The target was a GNAT family acetyltransferase from Tetrahymena thermophila.

Target sequence: MQLLKSNTIKIKTYYSHKLKTEMVAIYNPGNMEDEDILVIYDQVELLQNQVPCYHFYIVCKQDMNIAGHISLRTKTSYEEEYLWGNMGYTVNPKYQGRRYAYKASKLVIGFARKCKMNQIYMTVDPTNIASIKTILNLGGYYLETIEVPKDSSLYQVEQCDISCRYCVYI

Starting nanobody, numbered sequentially along the chain: QVQLQESGGGLVQAGGSLRLSCAASGTLFSRYLLGWYRQAPGKERELVAGITASENTIYADSVKSRFTISRDNAKNTVYLQMNSLKPEDTAVYYCAAIRIRPGLLEYWGQGTQVTVSS

This is the structural model for those sequences.
């Protein structure tokens, strides 16, 4: 992956009642793969507070169908991104139980290193044992349990009052 | 709401070529994963080719180097150029548009028949 200066975008962040403009490099991840899956780059979008979020499809190589989705946010400094963490995934039920979340996460961590990231935060409902096992298998460790604000997007999507934060050094 | 219409199918001799087109209406096409799928009688629908919003492509192994997917966002159209056709390529071909956000949405065309004779 090569950093292209023409792909640099401006983002705006709010800081103590001031709008701050900063330059953020946008990388092209290309396609990634292991022996069982492809992780194909779809697009990058700017989330609330202008945080880049890269979106990828997970493709099963055996049948070449879309097996799921994985995303990478490059910052968690703001409330919504702090609640969501850096990396999140969904694996369609037909493809669950094949370690695709783990395999895709390892590939995306490789891309995250190219983005100059040193660690990946992940958040999970404490009852989601499968995802916690995936995080631990990635070398993640528990940081804290937080209350999820009822008016947050995380609450609206996950319908949970608490979330556990983990960190994976990369 | 996305509506998809395939065209360009038909009967062709083995070794020949066809170009499928799929026109979309009702929304911005540029943010969708676009794909061509096919289904032969008695078989499951399979992905033939896909192209992401950033124009990354994927192909089934059986069609690599023979088929090319492309998109023209200005015309809201996705294409499948099929060269060196084999009888095994005989199927109904479906256009699909997939979007991840705000939730996973899938839209499908009604299909176009491709028949390759020996």
């Amino acid at each position: 992956m090569q950093l292209l200066k023409s792909n640099t975008i401006k983002i705006k962040t709010y800081y103590s009642h001031k709008l701050k403009t900063e330059m953020v490099a946008i990388y092209n991840p290309g396609n990634m793969e292991d022996e069982d899956i492809l992780v194909i780059y779809d697009q990058v979008e700017l989330l609330q507070n202008q945080v880049p979020c890269y979106h990828f499809y997970i493709v099963c190589k055996q049948d070449m169908n879309i097996a799921g989705h994985i995303s990478l946010r490059t910052k968690t400094s703001y409330e919504e991104e702090y609640l969501w963490g850096n990396m999140g995934y969904t694996v369609n039920p037909k493809y669950q139980g094949r370690r695709y979340a783990y395999k895709a996460s390892k590939l995306v961590i490789g891309f995250a290193r190219k983005c100059k990231m040193n660690q990946i935060y992940m958040t999970v409902d404490p009852t989601n044992i499968a995802s916690i096992k995936t995080i631990l298998n990635l070398g993640g460790y528990y940081l804290e349990t937080i209350e999820v604000p009822k008016d947050s997007s995380l609450y609206q999507v996950e319908q949970c009052d608490i979330s556990c934060r983990y960190c994976v050094y990369i | 709401q996305v509506q998809l219409q395939e065209s360009g199918g038909g009967l062709v001799q083995a070794g020949g070529s066809l170009r499928l087109s799929c026109a979309a209406s009702g929304t911005l096409f540029s943010r969708y994963l676009l794909g061509w799928y096919r289904q032969a009688p008695g078989k499951e629908r399979e992905l033939v080719a896909g192209i992401t919003a950033s124009e990354n492509t994927i192909y089934a192994d059986s069609v690599k180097s023979r088929f090319t997917i492309s998109r023209d966002n200005a015309k809201n159209t996705v294409y499948l150029q099929m060269n060196s056709l084999k009888p095994e390529d005989t199927a109904v071909y479906y256009c699909a548009a997939i979007r991840i956000r705000p939730g996973l949405l899938e839209y499908w065309g009604q299909g176009t028949q491709v028949t390759v004779s020996s």

All structures, and all gains or losses in binding, were computed rather than measured.

## Variant 1: CDR2

Computationally, the binder carrying T52->S, S54->D and N56->T bound far less favorably than the starting design, the first incumbent. All three original residues had hydrogen-bonded to the backbone of the target strand at Y41 and D42. The variant had no reliable pose, and no single edit could be blamed.

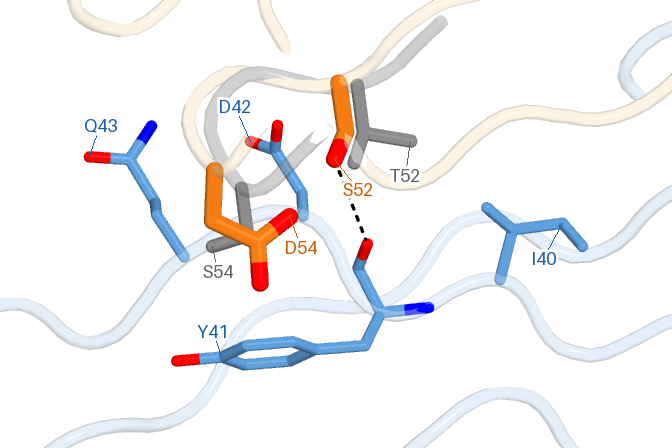
T52->S and S54->D near target I40, Y41, D42 and Q43, with old side chains gray, new ones orange and target residues blue. Throughout, dashed lines are the polar contacts of just the one model drawn; the text follows the consensus of the predictions, so the two can differ.

## Variant 2: CDR1

Per the model, binding after L33->Q fell far below the incumbent's. Leucine had rested against target Y57 and I66, and with glutamine no dependable complex emerged. A polar amide probably suited that hydrophobic patch poorly.

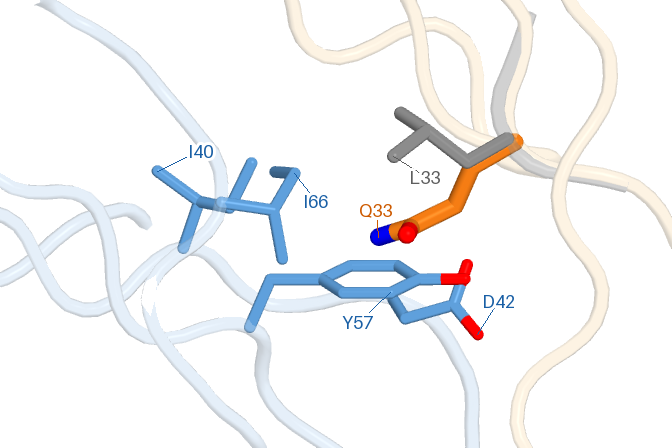
L33->Q, overlaid on the earlier pose, near target I40, D42, Y57 and I66.

## Variant 3: CDR3

With G103->V installed, the nanobody was predicted to be a superior binder and became the incumbent. Neither residue touched the target consistently, although binder S54 gained a hydrogen bond to the target's Y41 backbone. Valine may have restrained the loop, but its contacts did not explain the gain.

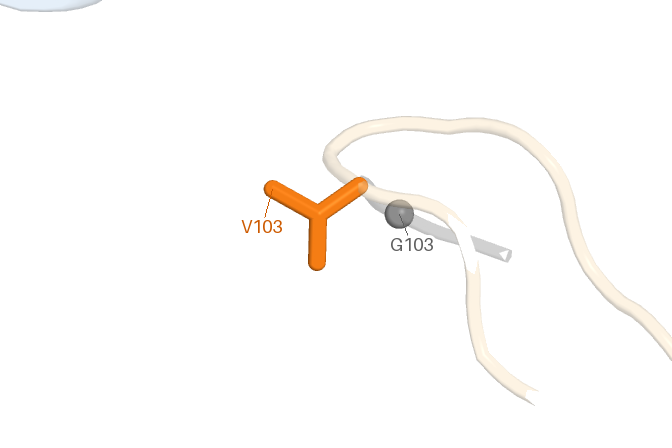
G103->V, with no target residue near enough to draw.

## Variant 4: CDR2

A53->N undermined the predicted interaction relative to the incumbent. Asparagine kept alanine's backbone hydrogen bond to target D42 and its packing on Q43. Elsewhere, contacts were traded: binder I98 gained a backbone bond to target Y57, while binder R31 lost one to Q43. The larger side chain may have disturbed its neighbors.

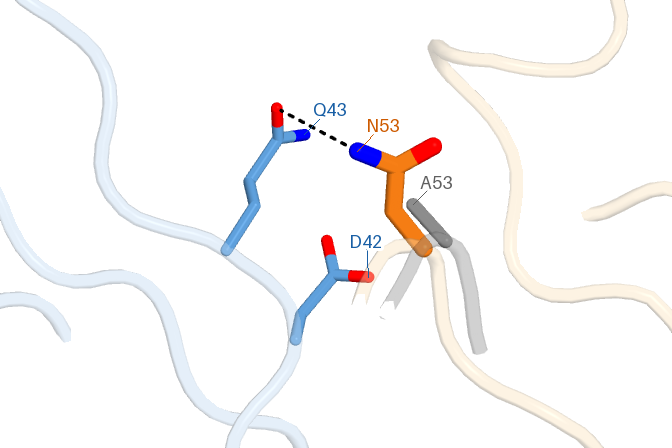
A53->N beside target D42 and Q43.

## Variant 5: CDR2

The binder carrying N56->P and I58->L was computed to bind much worse than the incumbent. N56 had touched target N31 and hydrogen-bonded to the Y41 backbone, while I58 lay against target I40. No credible pose remained. Proline cannot donate a hydrogen bond, though leucine's different branching could also have mattered.

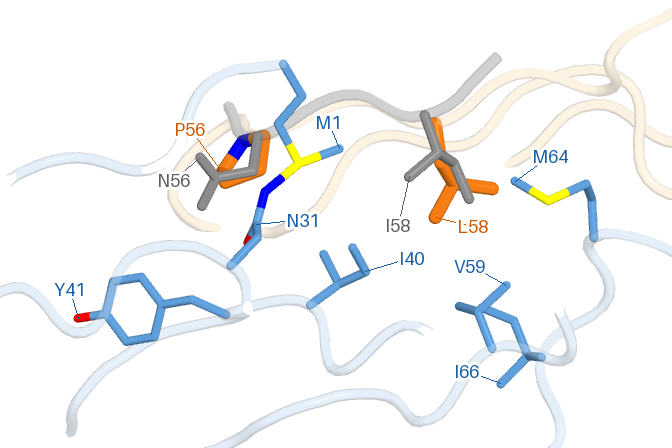
N56->P and I58->L near target N31, I40, Y41 and M64.

## Variant 6: CDR2

After N56->D and I58->T, modelled binding dropped far beneath the incumbent's, and the binder's placement was uncertain. Aspartate lacks the side-chain donor that asparagine could offer the target's Y41 backbone, and threonine offers target I40 less hydrophobic surface. Either loss might have been responsible.

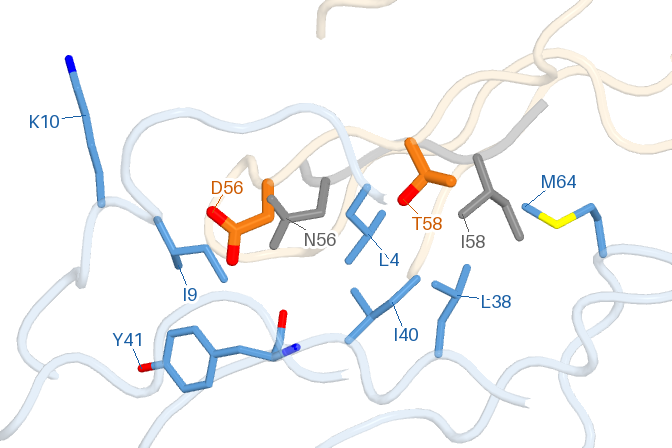
N56->D and I58->T near target L38, I40, Y41 and M64.

## Variant 7: CDR3

With R101->K installed, the nanobody was predicted to be an equivalent binder, and the incumbent stayed. Arginine had lain against target H55, close to the like-charged R73. Lysine kept the H55 contact and formed a salt bridge with target E45, so the two cations seemed interchangeable in this pose.

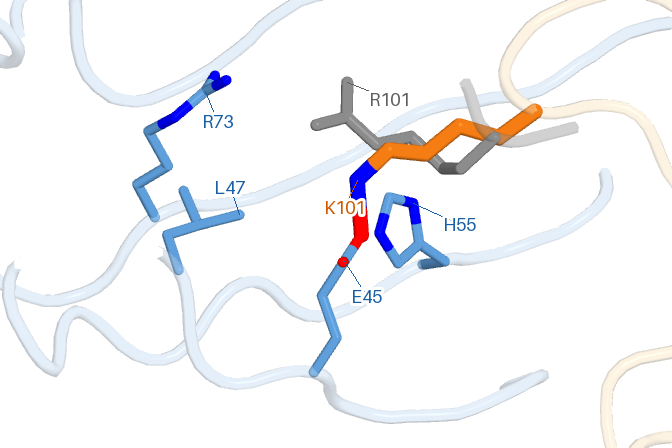
R101->K near target E45, H55 and R73.

## Variant 8: CDR2

Together, T52->Q, N56->Q and Y59->H severely weakened the predicted interaction, leaving no trustworthy pose. Binder Y59 had only grazed target M64, whereas T52 and N56 both bonded to the target's Y41 backbone. The longer glutamines may have overshot those bonds.

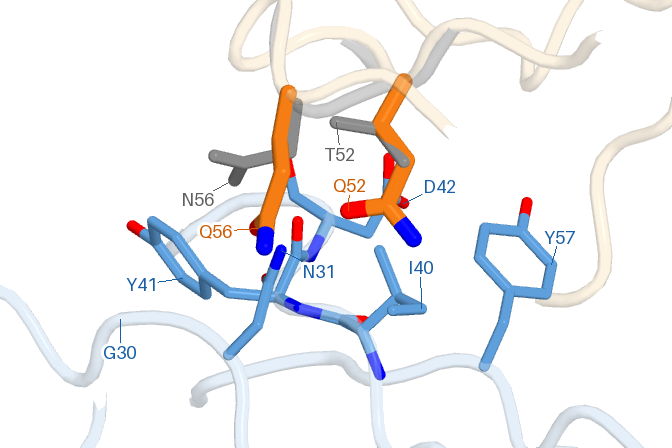
T52->Q and N56->Q, overlaid on the earlier pose, near target N31, I40, Y41 and D42.

## Variant 9: CDR1 and CDR3

Computationally, the binder carrying R31->Y and I98->S bound far less favorably than the incumbent. R31 had hydrogen-bonded to target Q43 through backbone and side chain, and I98 had brushed target Y57. Without a settled pose, the two edits' effects could not be traced.

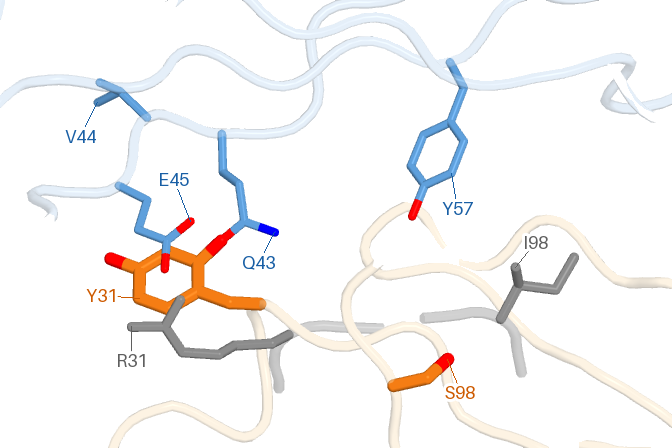
R31->Y and I98->S near target Q43, E45 and Y57.

## Variant 10: CDR1 and CDR2

Per the model, R31->T, T52->Y and Y59->V sent binding sharply downward, with no reliable complex. The edits replaced the binder's partners for target Q43, Y41 and D42, plus a marginal contact with M64. A bulky ring at binder position 52 may have crowded the strand, but it was not tested alone.

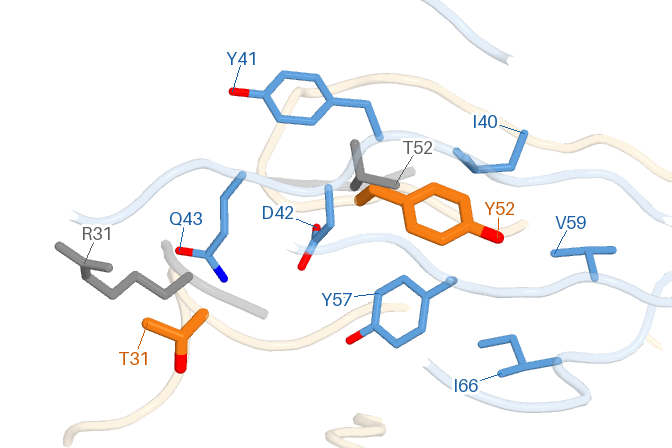
T52->Y and R31->T near target Y41, D42, Q43 and Y57.

## Variant 11: CDR2

With T52->M and N56->Y installed, the nanobody was expected to be inferior to the incumbent. In a shifted pose, methionine leaned on target I40 and Y57, and tyrosine on target N31 and I40. Both original hydrogen bonds to the Y41 backbone were gone, and the added packing apparently did not compensate.

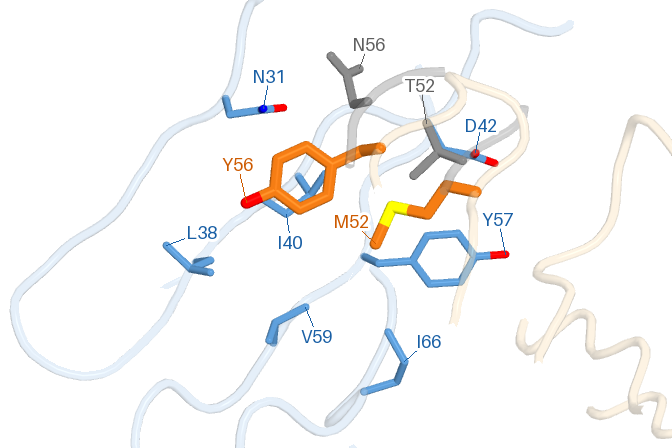
T52->M and N56->Y near target N31, I40, D42 and Y57.

## Variant 12: CDR1

R31->Y and L33->E greatly undermined the predicted interaction, and no convincing pose was found. Besides replacing the arginine that bonded to target Q43, the variant put a charge where leucine had met target Y57 and I66. Burying glutamate there, near the acidic D42, would probably be costly.

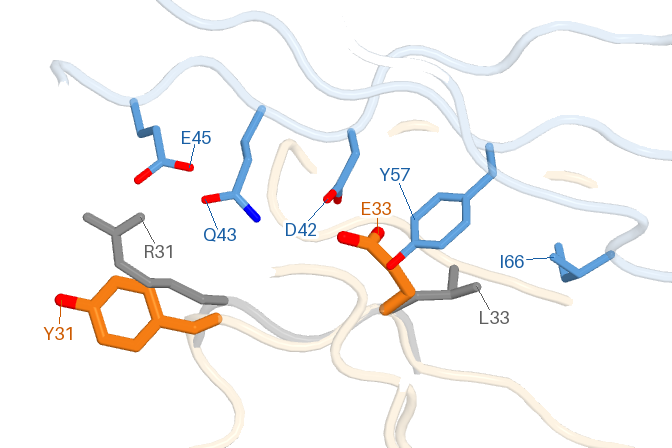
R31->Y and L33->E, overlaid on the earlier pose, near target D42, Q43, Y57 and I66.

## Variant 13: CDR1 and CDR2

The binder carrying L33->V, T52->I and A53->S was computed to bind much worse than the incumbent, and its position was unresolved. Valine might not have reached target Y57 and I66, isoleucine lacked threonine's hydroxyl for the Y41 backbone, and serine added polarity beside Q43. Their contributions could not be separated.

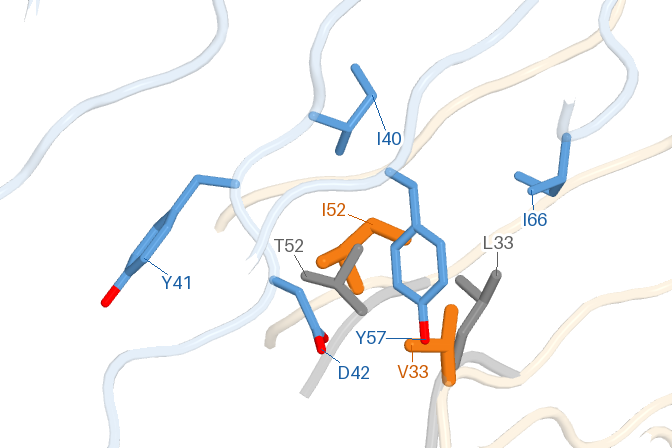
T52->I and L33->V, overlaid on the earlier pose, near target Y41, D42, Y57 and I66.

## Variant 14: CDR2 and CDR3

After T52->I, I100->R and E106->D, modelled binding fell far below the incumbent's, without a dependable pose. I100 had packed against target Y57 and H69, while E106 had no lasting contact. Losing the T52 hydroxyl again was one possible cause, and placing a second arginine beside binder R101 was another.

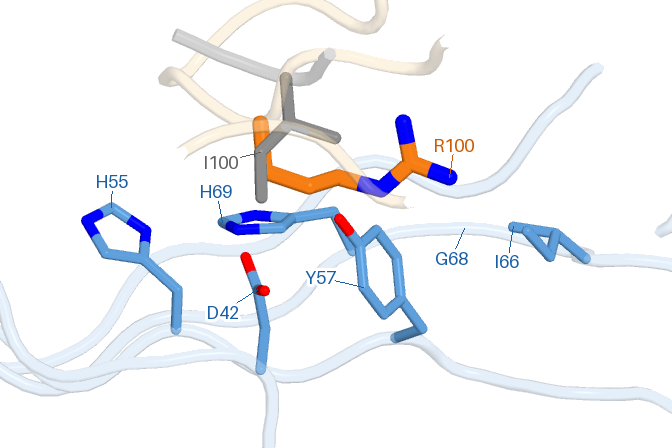
I100->R near target D42, H55, Y57 and H69.

## Variant 15: CDR3

With P102->R and L104->T installed, the nanobody was predicted to be a far superior binder and became the incumbent. Neither original residue had held a steady contact. In a shifted pose, R102 packed against the target's helical V157 and formed a salt bridge with E158, while T104 grazed target N92.

Binder R101 now paired with target D42 and no longer sat near R73, and binder I100 gained a backbone bond to target Y57. The benefit may have come from this wider rearrangement, and neither edit could be credited alone.

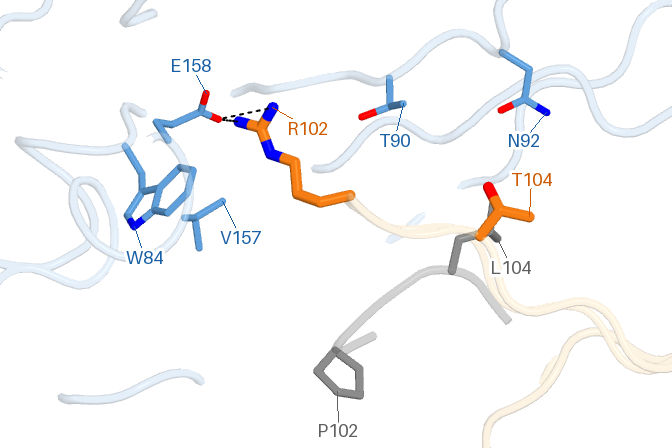
P102->R and L104->T, with the old binder overlaid on the new pose, near target N92, V157 and E158.

## Variant 16: CDR1 and CDR3

R31->L and R101->G greatly weakened the predicted interaction relative to the new incumbent. Leucine preserved the backbone bond to target Q43. Glycine, however, gave up arginine's salt bridge with target D42, hydrogen bonds to H55 and Y57, and packing on H55 and H69. Leaving that site unfilled was the likelier cause.

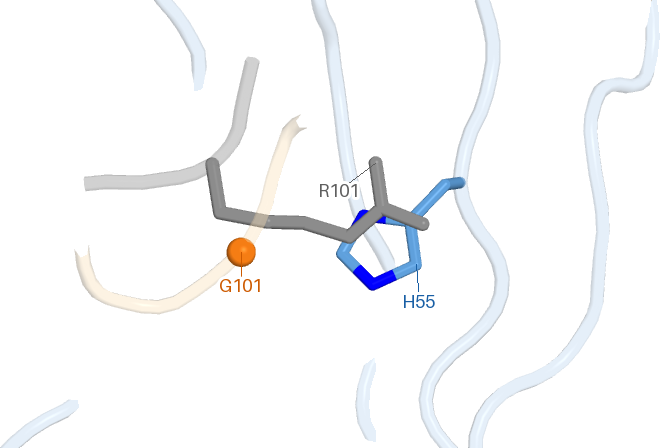
R101->G, with the old binder overlaid on the new pose, near target H55.

## Variant 17: CDR2 and CDR3

Computationally, the binder carrying S54->D, I100->R and R101->G bound more favorably than the incumbent and replaced it. G101 only skimmed target H69, but R100 took over the D42 salt bridge. It also hydrogen-bonded to Q43 and H55 and kept isoleucine's packing on Y57 and H69. D54 retained serine's backbone pairing with target D42 and hydrogen-bonded to Y41, while binder R102 lost its packing on V157.

Each edit had appeared earlier in a variant predicted to be much worse. The contacts suggested that this site needed one arginine, supplied from either position 100 or 101.

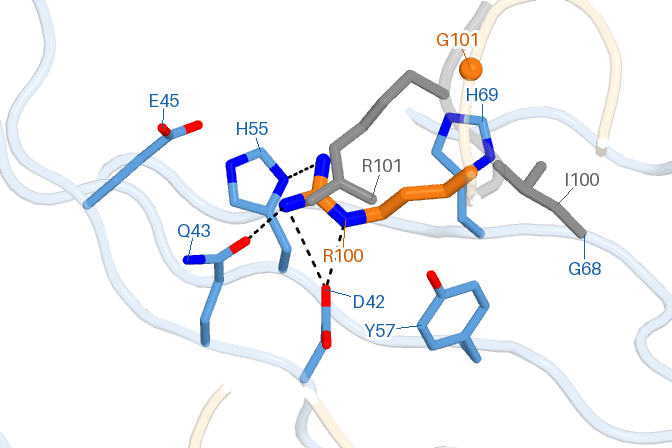
I100->R and R101->G near target D42, Q43, H55, Y57 and H69.

## What the predictions favored

Variant 17 was the best overall, with a confidently modelled interface and far better predicted binding than the start. It carried S54->D, I100->R, R101->G, P102->R, G103->V and L104->T.

Final sequence: QVQLQESGGGLVQAGGSLRLSCAASGTLFSRYLLGWYRQAPGKERELVAGITADENTIYADSVKSRFTISRDNAKNTVYLQMNSLKPEDTAVYYCAAIRRGRVTLEYWGQGTQVTVSS

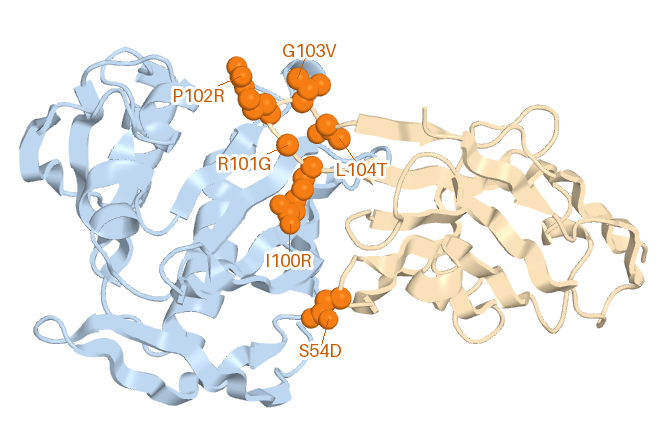
The final complex, with the target pale blue, the binder pale orange and side chains changed from the start as orange spheres.

The predictions favored compact CDR2 residues along the target's I40 to Q43 strand: T52 and N56 to hydrogen-bond to its backbone, a small A53, and serine or aspartate at 54. They also favored hydrophobic side chains, with binder L33 on target Y57 and I66, I98 on I66, I58 on I40, and framework L47 on M64.

In CDR3, they favored one arginine reaching target D42 and lying against H55, Y57 and H69. The R102 and T104 pair also helped, although of the two only T104, bonded to target N92, held a clear contact in the final model.

The predictions argued against a polar residue at binder position 33, asparagine at 53, and removing the arginine that met D42 without supplying another. Every variant that replaced T52 or N56 also had poorer predicted binding, though always with several edits at once.